# Tuning an antibody Fv against a Methylophaga CheW-like protein

One arginine stands out at this site: it sits in a target loop and meets both chains of the starting antibody Fv. The target is a CheW-like domain-containing protein from Methylophaga.

Target sequence: MSEQLHREQWLCFQVENEMYAHPAHQVREILSYIKPVPVPGSLACIEGVLNIRGEIVTIASCRHLLGMTRYAASEHIIIVETVVGLFGISVDEVDKIKLLNKEEMELTQASSDYSPVKATINDQQQLLILTDFDRCVKELENYE

Starting design: VH: QVQLQESGPGLVKPSQTLSLTCSFSGFSMIRDAAMIGWIRQPSGKGLEWLAYISLLDLINYNPSLKSRLTISKDTSKNQVSLKITSVTAADTAVYFCARIRDRAFDYWGQGTLVTVSS VL: DIQMTQSTSSLSASVGDRVTITCRASQRIGNGVAWYQQKPGKAVKLLIYYTDDLQSGVPSRFSGSGSGTDYTLTISSLQQEDFATYFCQQSVNGLLTFGQGTKLEIK

The predicted pose of the binder on its target:
């Protein structure tokens, strides 16, 4: 059925008690939060690096990417595959995987394809903010 | 020192497009994890949020005005612009730009009056 | 749409008084409430963010509290410079709404 062809799995997570989601096929793994090793001179949104099975992975704060600077404990790090390799995003809490229909998404009016927020969707009276970190991490390198 | 300054046309005729520019200094949108937003206030009335934008084009608009608003940035000039199409007398207000951090407008410009009149 | 209601449009008080200004949300909201001070001829000033965090440079006589639908700004000992209009603001899902404002006048 055509409806099934337009449904994709999305990993849901929270920041400041608001619900976000990322394409599940890009998620390599989910870690319990480990404080990254700081990198001097890095951007405010870069928490540092972690060694994940021999790979040095940069960890950014989802809070800072969303313009939030107040400290709050993160419970999880989402490791995603991006155009620049593996990248980690710390979030308040990972929730569940949902199957979402692309045709029900409302695209944002972003002026560039590197925006981390791509769309919104109402799922059973809950607003989900749909993210894609794949290209925004490459743009972050341009500012370092 | 954080500073924001609005510039606009002063007077706009009905049905035209209102264009506003916010010039800012004393902070970096990327280094300070900051966004820029627009708020307006009609004479003797309260504050109404219009839009905001981040360095990475995280953009939100007031839903009641979304179809008429366009926000954009020019990071090389430290400027953020707002356009409001098809203006009417109801768009007469003082327009403010402000920095957004931690879900709040922590530094505001002084505002610029825009009057919509034939 | 989430509405923020400041039921008192004007409030009279004397220097030294303890003043409480209230704001009610039309539904439960999180801790993303901010409070602002506006005086004629002056830039709008942030006082409180995240419901109870004091903005840098704001006197400690200002405090915020609240949860659910009910939020307050308190001035513990009113000073001459505190006579102004005060606005609350909420943020939910990246959308922002201000209350109508409460004008604090000298008695």
């Amino acid at each position: 059925m055509s409806e099934q062809l337009h449904r994709e799995q999305w990993l849901c997570f929270q920041v400041e008690n608001e619900m976000y989601a990322h394409p599940a096929h890009q998620v390599r793994e989910i870690l319990s939060y480990i404080k990254p090793v700081p990198v001097p001179g890095s951007l405010a949104c870069i928490e540092g690096v972690l060694n994940i099975r021999g790979e040095i992975v940069t960890i950014a704060s989802c809070r800072h990417l969303l313009g939030m600077t107040r400290y709050a404990a993160s419970e999880h790090i989402i490791i995603v595959e991006t155009v620049v390799g593996l990248f980690g995003i710390s979030v308040d809490e990972v929730d569940k995987i949902k199957l979402l229909n692309k045709e029900e998404m409302e695209l944002t009016q972003a002026s560039s394809d590197y925006s981390p927020v791509k769309a919104t969707i109402n799922d059973q009276q809950q607003l989900l903010i749909l993210t894609d970190f794949d290209r925004c991490v490459k743009e972050l390198e341009n500012y370092e | 020192q954080v500073q924001l300054q609005e510039s606009g046309p002063g007077l706009v005729k009905p049905s035209q497009t209102l264009s506003l520019t916010c010039s800012f200094s004393g902070f970096s949108m990327i280094r300070d994890a900051a966004m820029i937003g627009w708020i307006r206030q009609p004479s003797g009335k309260g504050l109404e949020w219009l839009a905001y934008i981040s360095l990475l084009d995280l953009i939100n608009y007031n839903p009641s005005l979304k179809s008429r608003l366009t926000i954009s940035k020019d990071t090389s000039k430290n400027q953020v612009s707002l356009k409001i199409t098809s203006v009417t007398a109801a768009d007469t207000a003082v327009y403010f730009c402000a920095r957004i951090r931690d879900r709040a407008f922590d530094y505001w410009g002084q505002g610029t009056l825009v009057t919509v009149s034939s | 749409d989430i509405q923020m209601t400041q039921s008192t449009s004007s409030l009279s008080a004397s220097v030294g008084d303890r003043v409480t200004i209230t704001c009610r949300a039309s539904q439960r909201i999180g801790n993303g409430v901010a409070w602002y001070q506006q005086k004629p001829g002056k830039a709008v000033k942030l006082l409180i963010y995240y419901t109870d965090d004091l903005q840098s440079g704001v006197p400690s006589r200002f405090s915020g509290s609240g949860s659910g639908t009910d939020y307050t700004l308190t001035i513990s000992s009113l000073q001459q410079e505190d006579f102004a209009t005060y606005f609350c603001q909420q943020s939910v899902n990246g959308l922002l709404t201000f209350g109508q404002g409460t004008k604090l006048e000298i008695k």

All structures and binding effects described here come from structure prediction, not laboratory measurement. The prefixes H: and L: mark the antibody's heavy and light chains, and unprefixed residues belong to the target. Numbering runs sequentially along each chain.

The arginine is Arg70, and its loop meets CDR-H3 and CDR-L2. CDR-H2 lies against the Pro116 loop and the helix bearing Tyr143. Each round mutates the incumbent, meaning the best design so far.

Round 1. H:D102Y replaces a CDR-H3 aspartate that packs against Met68, Thr69 and Arg70, hydrogen-bonding to the Thr69 side chain and the backbones of Gly67, Thr69 and Arg70. One would expect this variant to bind far more weakly than the incumbent. It has no reliable modelled pose, perhaps because an aromatic ring cannot reproduce the compact carboxylate's hydrogen bonds.

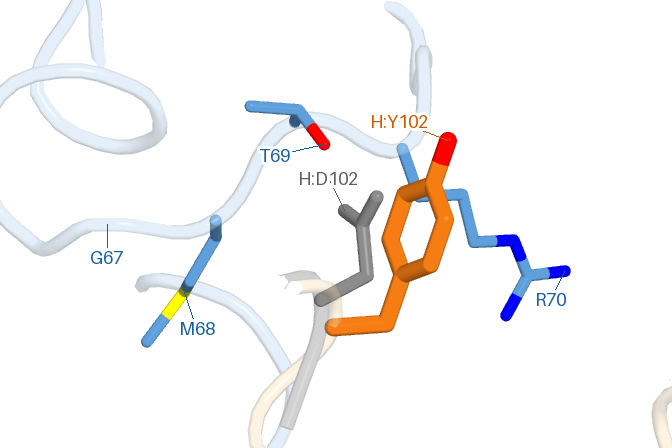
H:D102Y is shown with the old side chain in gray, the new one in orange, and target residues Gly67 through Arg70 in blue. These views use one predicted model apiece and draw its polar contacts as dashes; the discussion ignores those that don't recur across predictions.

Round 2. H:R31K and H:M35N alter CDR-H1 residues that only graze Ala44 and Leu66, respectively. If both go ahead, the incumbent is predicted to remain much the better binder. The variant cannot be placed confidently. Such faint contacts do not explain the loss, and neither mutation can be singled out.

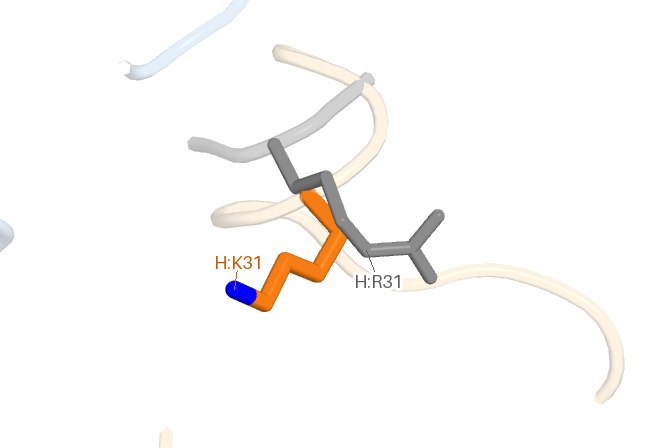
H:R31K is shown with no target residue near enough to draw.

Round 3. H:L58I reshapes a CDR-H2 leucine resting on Leu66 and Val117. This one is flagged as probably tighter in the prediction, and it becomes the incumbent. H:Ile58 contacts Pro116 and Val117, while new hydrogen bonds join H:Lys73 to Tyr114 and H:Arg101 to Thr69. Branching closer to the backbone may seat the side chain better on this hydrophobic patch.

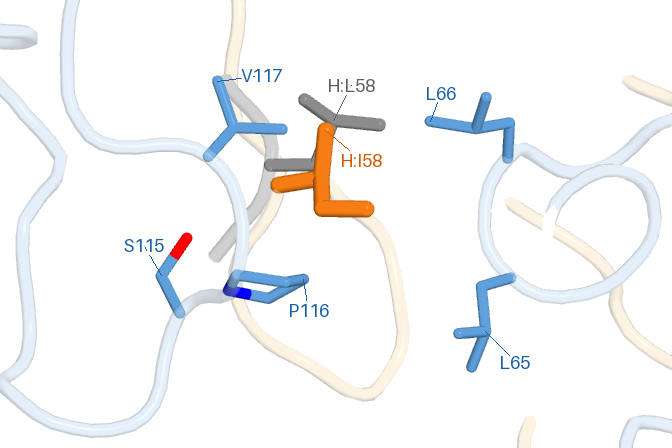
H:L58I is shown beside Leu66, Pro116 and Val117.

Round 4. L:I29V trims a CDR-L1 isoleucine that has no lasting target contact. I'd call it a predicted winner for binding, and it is carried forward. The valine has no stable contact either, and H:Ile59 loses its packing against Ala110, so the contacts leave the gain unexplained.

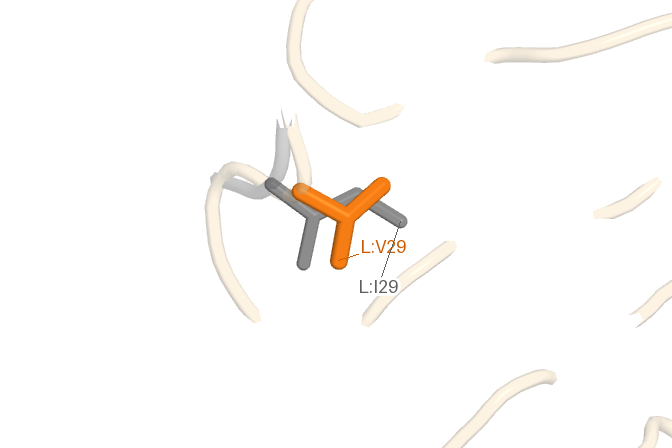
L:I29V is shown with no target residue within drawing range.

Round 5. H:I58L restores leucine where isoleucine touches Pro116 and Val117. One would expect much weaker binding than the incumbent's, so isoleucine stays. The leucine returns to Leu66 and Val117 and gives up Pro116. Together with round 3, this suggests that shape matters here even when size and hydrophobicity are matched.

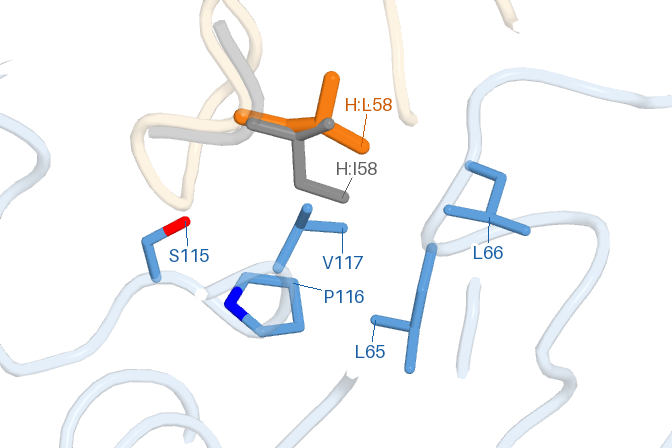
H:I58L is shown beside Leu66, Pro116 and Val117.

Round 6. H:A33M and H:L55W enlarge a CDR-H1 alanine lying against His64 and a CDR-H2 leucine lying against Tyr143. With both made, the incumbent is predicted to stay ahead. The methionine adds Ala44 and Cys45 to its contacts, and the tryptophan adds Leu43, Cys45 and Leu140. However, H:Leu56 trades Cys136 and Glu139 for Leu65, so the combined bulk may push it off its seat.

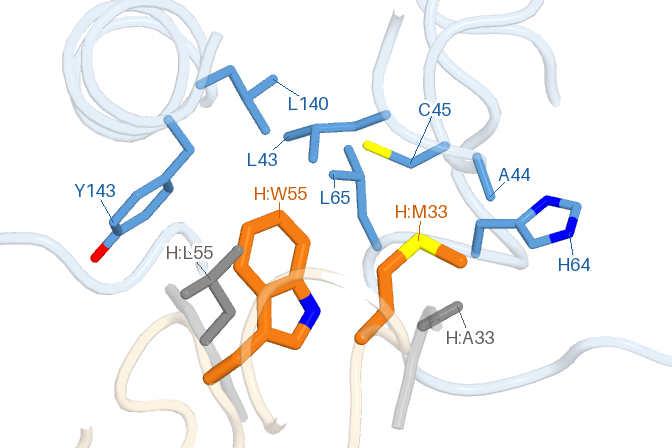
H:L55W and H:A33M are shown among Leu43, Cys45, His64, Leu140 and Tyr143.

Round 7. H:L55G removes the CDR-H2 side chain that leans on Tyr143. The prediction flags it as probably looser than the incumbent. Glycine merely brushes Tyr114, and H:Leu56 loses Cys136, although H:Ile30 gains Leu43. Lost packing against the tyrosine ring and a more flexible loop are plausible costs.

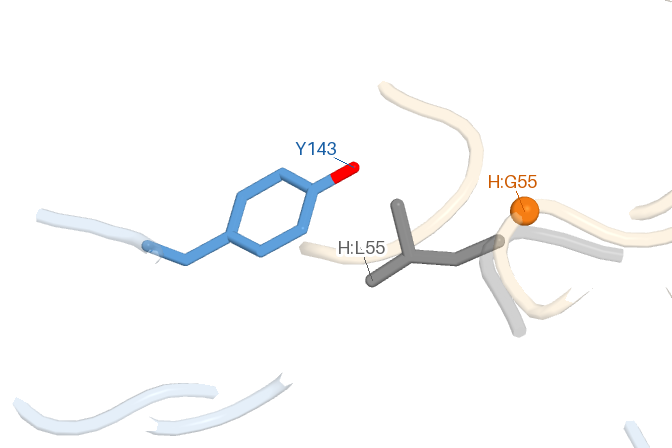
H:L55G is shown beside Tyr143.

Round 8. H:I30Y and H:A33S change CDR-H1 residues that contact Tyr143 and His64, respectively. I'd call the pair a predicted loser against the incumbent. H:Tyr30 keeps Tyr143 and reaches Leu43, and H:Leu56 gains Tyr114, but H:Ser33 only skims His64 and nearby residues. Either the larger ring or the polar serine could be responsible.

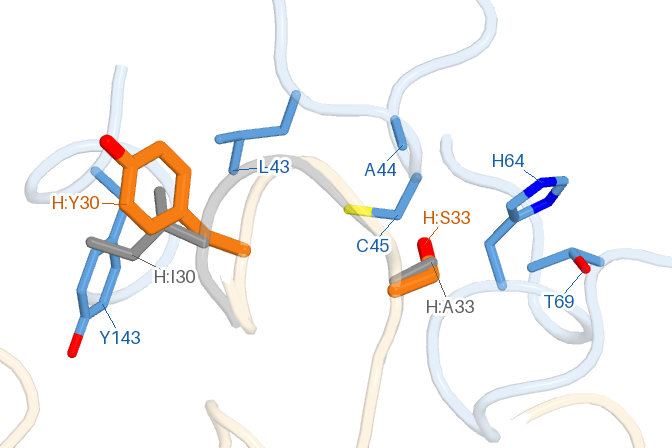
H:A33S and H:I30Y are shown with Leu43, Ala44, His64 and Tyr143.

Round 9. H:R101S shortens a CDR-H3 arginine that hydrogen-bonds to Thr69. One would expect weaker binding than the incumbent's. Serine keeps that bond, but Glu16 loses its salt bridge to H:Arg103 and its hydrogen bond to L:Tyr50, bonding to L:Asn31 instead. H:Ile58 also gains Leu66 as H:Leu56 loses Cys136. The arginine may therefore help indirectly, by positioning its neighbours.

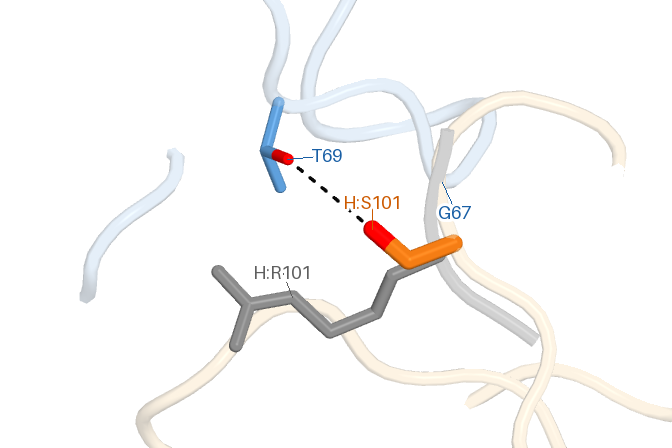
H:R101S is shown beside Gly67 and Thr69.

Round 10. H:L55P and H:D102S replace the leucine on Tyr143 and the aspartate that grips Gly67 through Arg70. If they go ahead, the incumbent is predicted to be far the stronger binder. No dependable pose emerges. Proline could distort CDR-H2, and serine lacks the aspartate's charge and reach, but their effects cannot be separated.

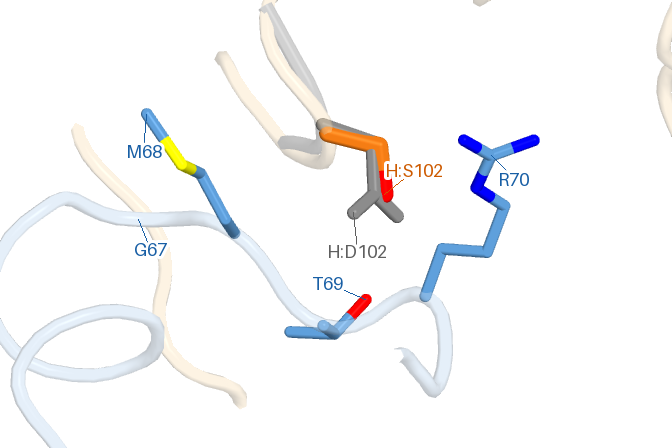
H:D102S is shown with Gly67 through Arg70, the variant overlaid on the earlier design's pose.

Round 11. H:R31L and H:D102T exchange an arginine that skirts Gly41 through Ala44 and the same loop-gripping aspartate. The pair is flagged as probably far looser in the prediction, with no trustworthy placement. Threonine's hydroxyl may be a poor substitute for a carboxylate, though losing H:Arg31 could also contribute.

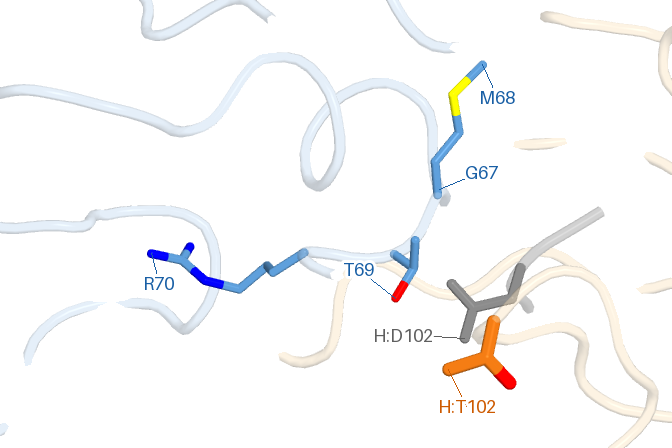
H:D102T is shown with Gly67 through Arg70.

Round 12. H:I30L swaps the CDR-H1 isoleucine against Tyr143 for its isomer. I'd call it about neutral for predicted binding, and the incumbent stays. Leucine retains Tyr143 and adds Leu43, while H:Asp102 comes near the like charge of Glu16. These effects may cancel, or the position may simply accept either shape.

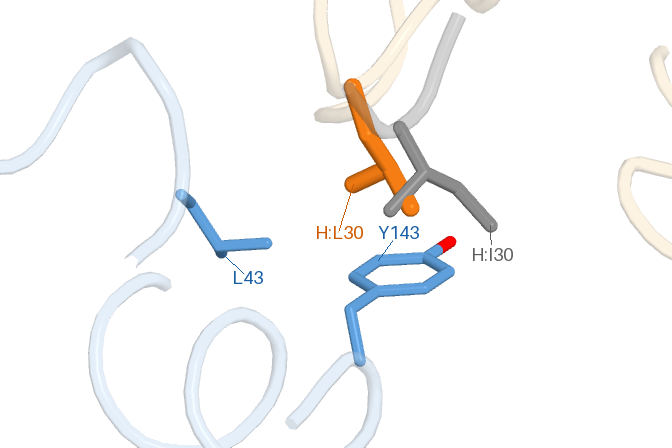
H:I30L is shown beside Leu43 and Tyr143.

Round 13. H:I100Q changes a CDR-H3 residue with no persistent target contact, and L:D53E lengthens the CDR-L2 aspartate salt-bridged to Arg70. One would expect tighter binding, and both mutations enter the incumbent. Glutamate keeps the bridge, and glutamine makes no lasting contact. The longer acid may meet Arg70 more comfortably, or glutamine may settle CDR-H3, but neither is tested alone.

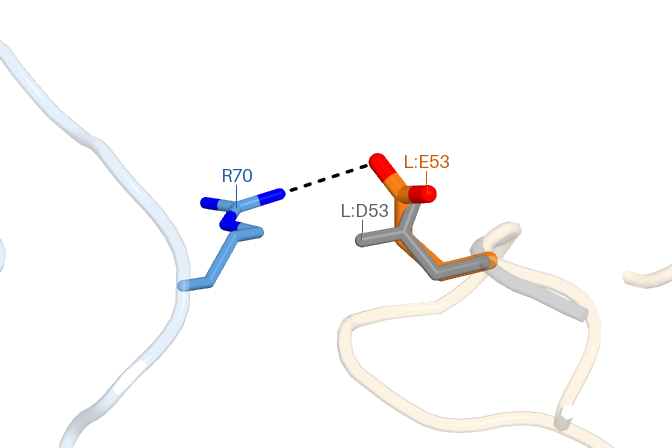
L:D53E is shown beside Arg70.

Round 14. H:R103K replaces the CDR-H3 arginine that forms salt bridges with Glu16 and Glu18. If it goes ahead, the incumbent is predicted to remain the better binder. Lysine keeps the Glu18 bridge but only rests against Glu16 and Met68, and Glu16's hydrogen bond passes from L:Tyr50 to L:Asn31. Arginine's broad guanidinium group probably spans the glutamates better than an amine can.

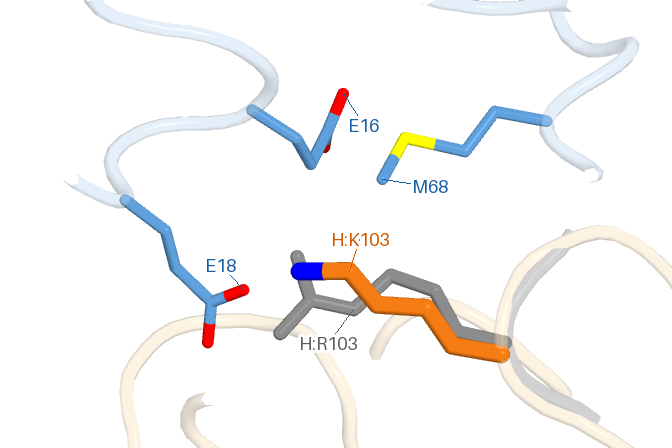
H:R103K is shown with Glu16, Glu18 and Met68.

Round 15. H:L56N puts an amide where a CDR-H2 leucine nestles among Pro116, Cys136, Glu139 and Leu140. The prediction flags it as probably much looser than the incumbent and offers no convincing pose. In this largely nonpolar pocket, asparagine would likely shed water without finding replacement hydrogen bonds.

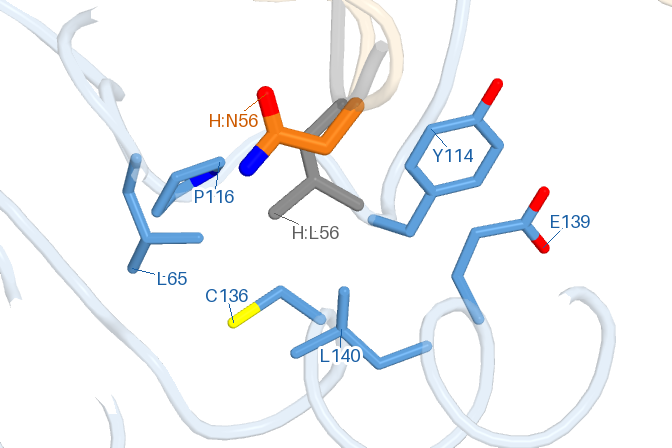
H:L56N is overlaid on the earlier design's pose, among Pro116, Cys136, Glu139 and Leu140.

Round 16. H:I58H and H:D102S replace the isoleucine, which now touches Leu66, Pro116 and Val117, and the aspartate on the Arg70 loop. I'd call the pair a heavy loser for predicted binding. Its placement is uncertain. Polar histidine may disturb the hydrophobic patch while serine weakens the hydrogen-bond network, but their shares are unknown.

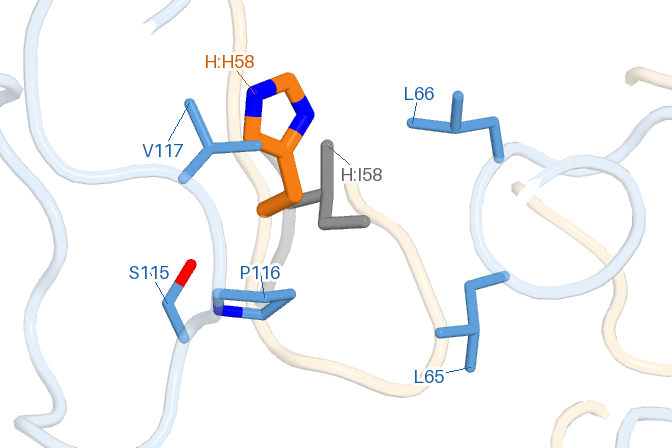
H:I58H is overlaid on the earlier design's pose, beside Leu66, Pro116 and Val117.

Round 17. H:D102N substitutes a neutral amide for the carboxylate bonded to Thr69 and the Arg70 backbone. One would expect far weaker binding than the incumbent's. No reliable pose is found, although the size hardly changes. This suggests that the loop needs a charged hydrogen-bond acceptor, which fits every substitution tried here.

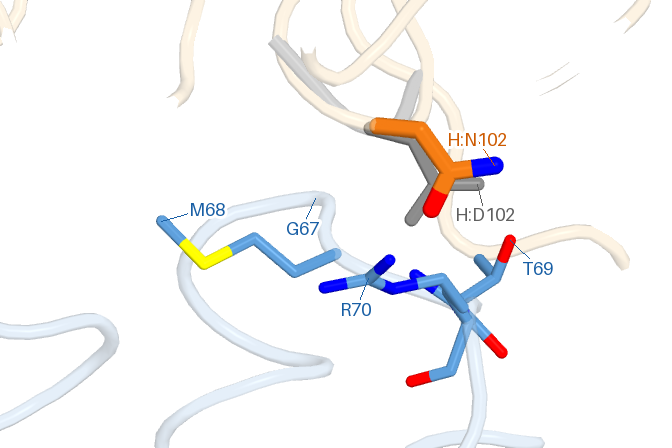
H:D102N is overlaid on the earlier design's pose, with Gly67 through Arg70.

The best design overall comes from round 13 and carries H:L58I, H:I100Q, L:I29V and L:D53E. Its interface is modelled confidently, and it is predicted to bind far better than the starting design.

Final design: VH: QVQLQESGPGLVKPSQTLSLTCSFSGFSMIRDAAMIGWIRQPSGKGLEWLAYISLLDIINYNPSLKSRLTISKDTSKNQVSLKITSVTAADTAVYFCARQRDRAFDYWGQGTLVTVSS VL: DIQMTQSTSSLSASVGDRVTITCRASQRVGNGVAWYQQKPGKAVKLLIYYTDELQSGVPSRFSGSGSGTDYTLTISSLQQEDFATYFCQQSVNGLLTFGQGTKLEIK

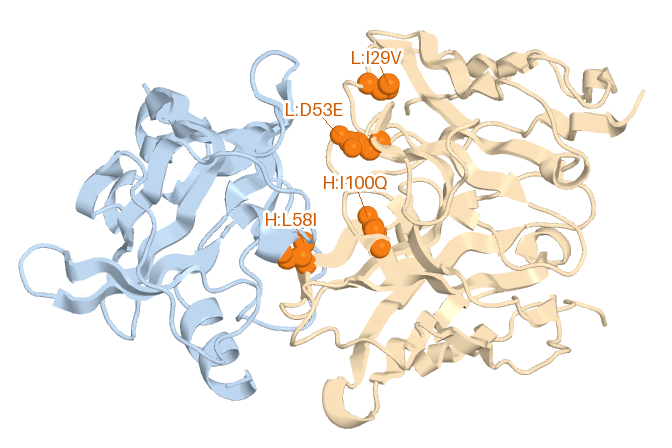
The final complex is shown with the target in pale blue, the binder in pale orange, and side chains that differ from the start as orange spheres.

The predictions favor a binder that combines precise polar contacts with closely fitted hydrophobic ones. On the polar side, they favor H:Asp102 against Gly67 through Arg70, H:Arg103 across Glu16 and Glu18, and arginine over serine at H:101. Arg70 meets L:Tyr50 and an acid at L:53, where glutamate is supported only in combination with H:Gln100.

On the hydrophobic side, they favor medium aliphatic side chains: H:Leu56 between Pro116 and the Leu140 helix, H:Ile58 on Pro116 and Val117, and H:Leu55 with isoleucine or leucine at H:30 against Tyr143. Valine is also preferred at L:29, for reasons the contacts do not reveal.

The predictions argue against removing the H:Asp102 carboxylate, making H:56 polar, returning H:58 to leucine or stripping H:55 to glycine. They also counsel caution with added bulk near Tyr143 and His64, where the paired mutations reach new target residues yet are expected to bind less well.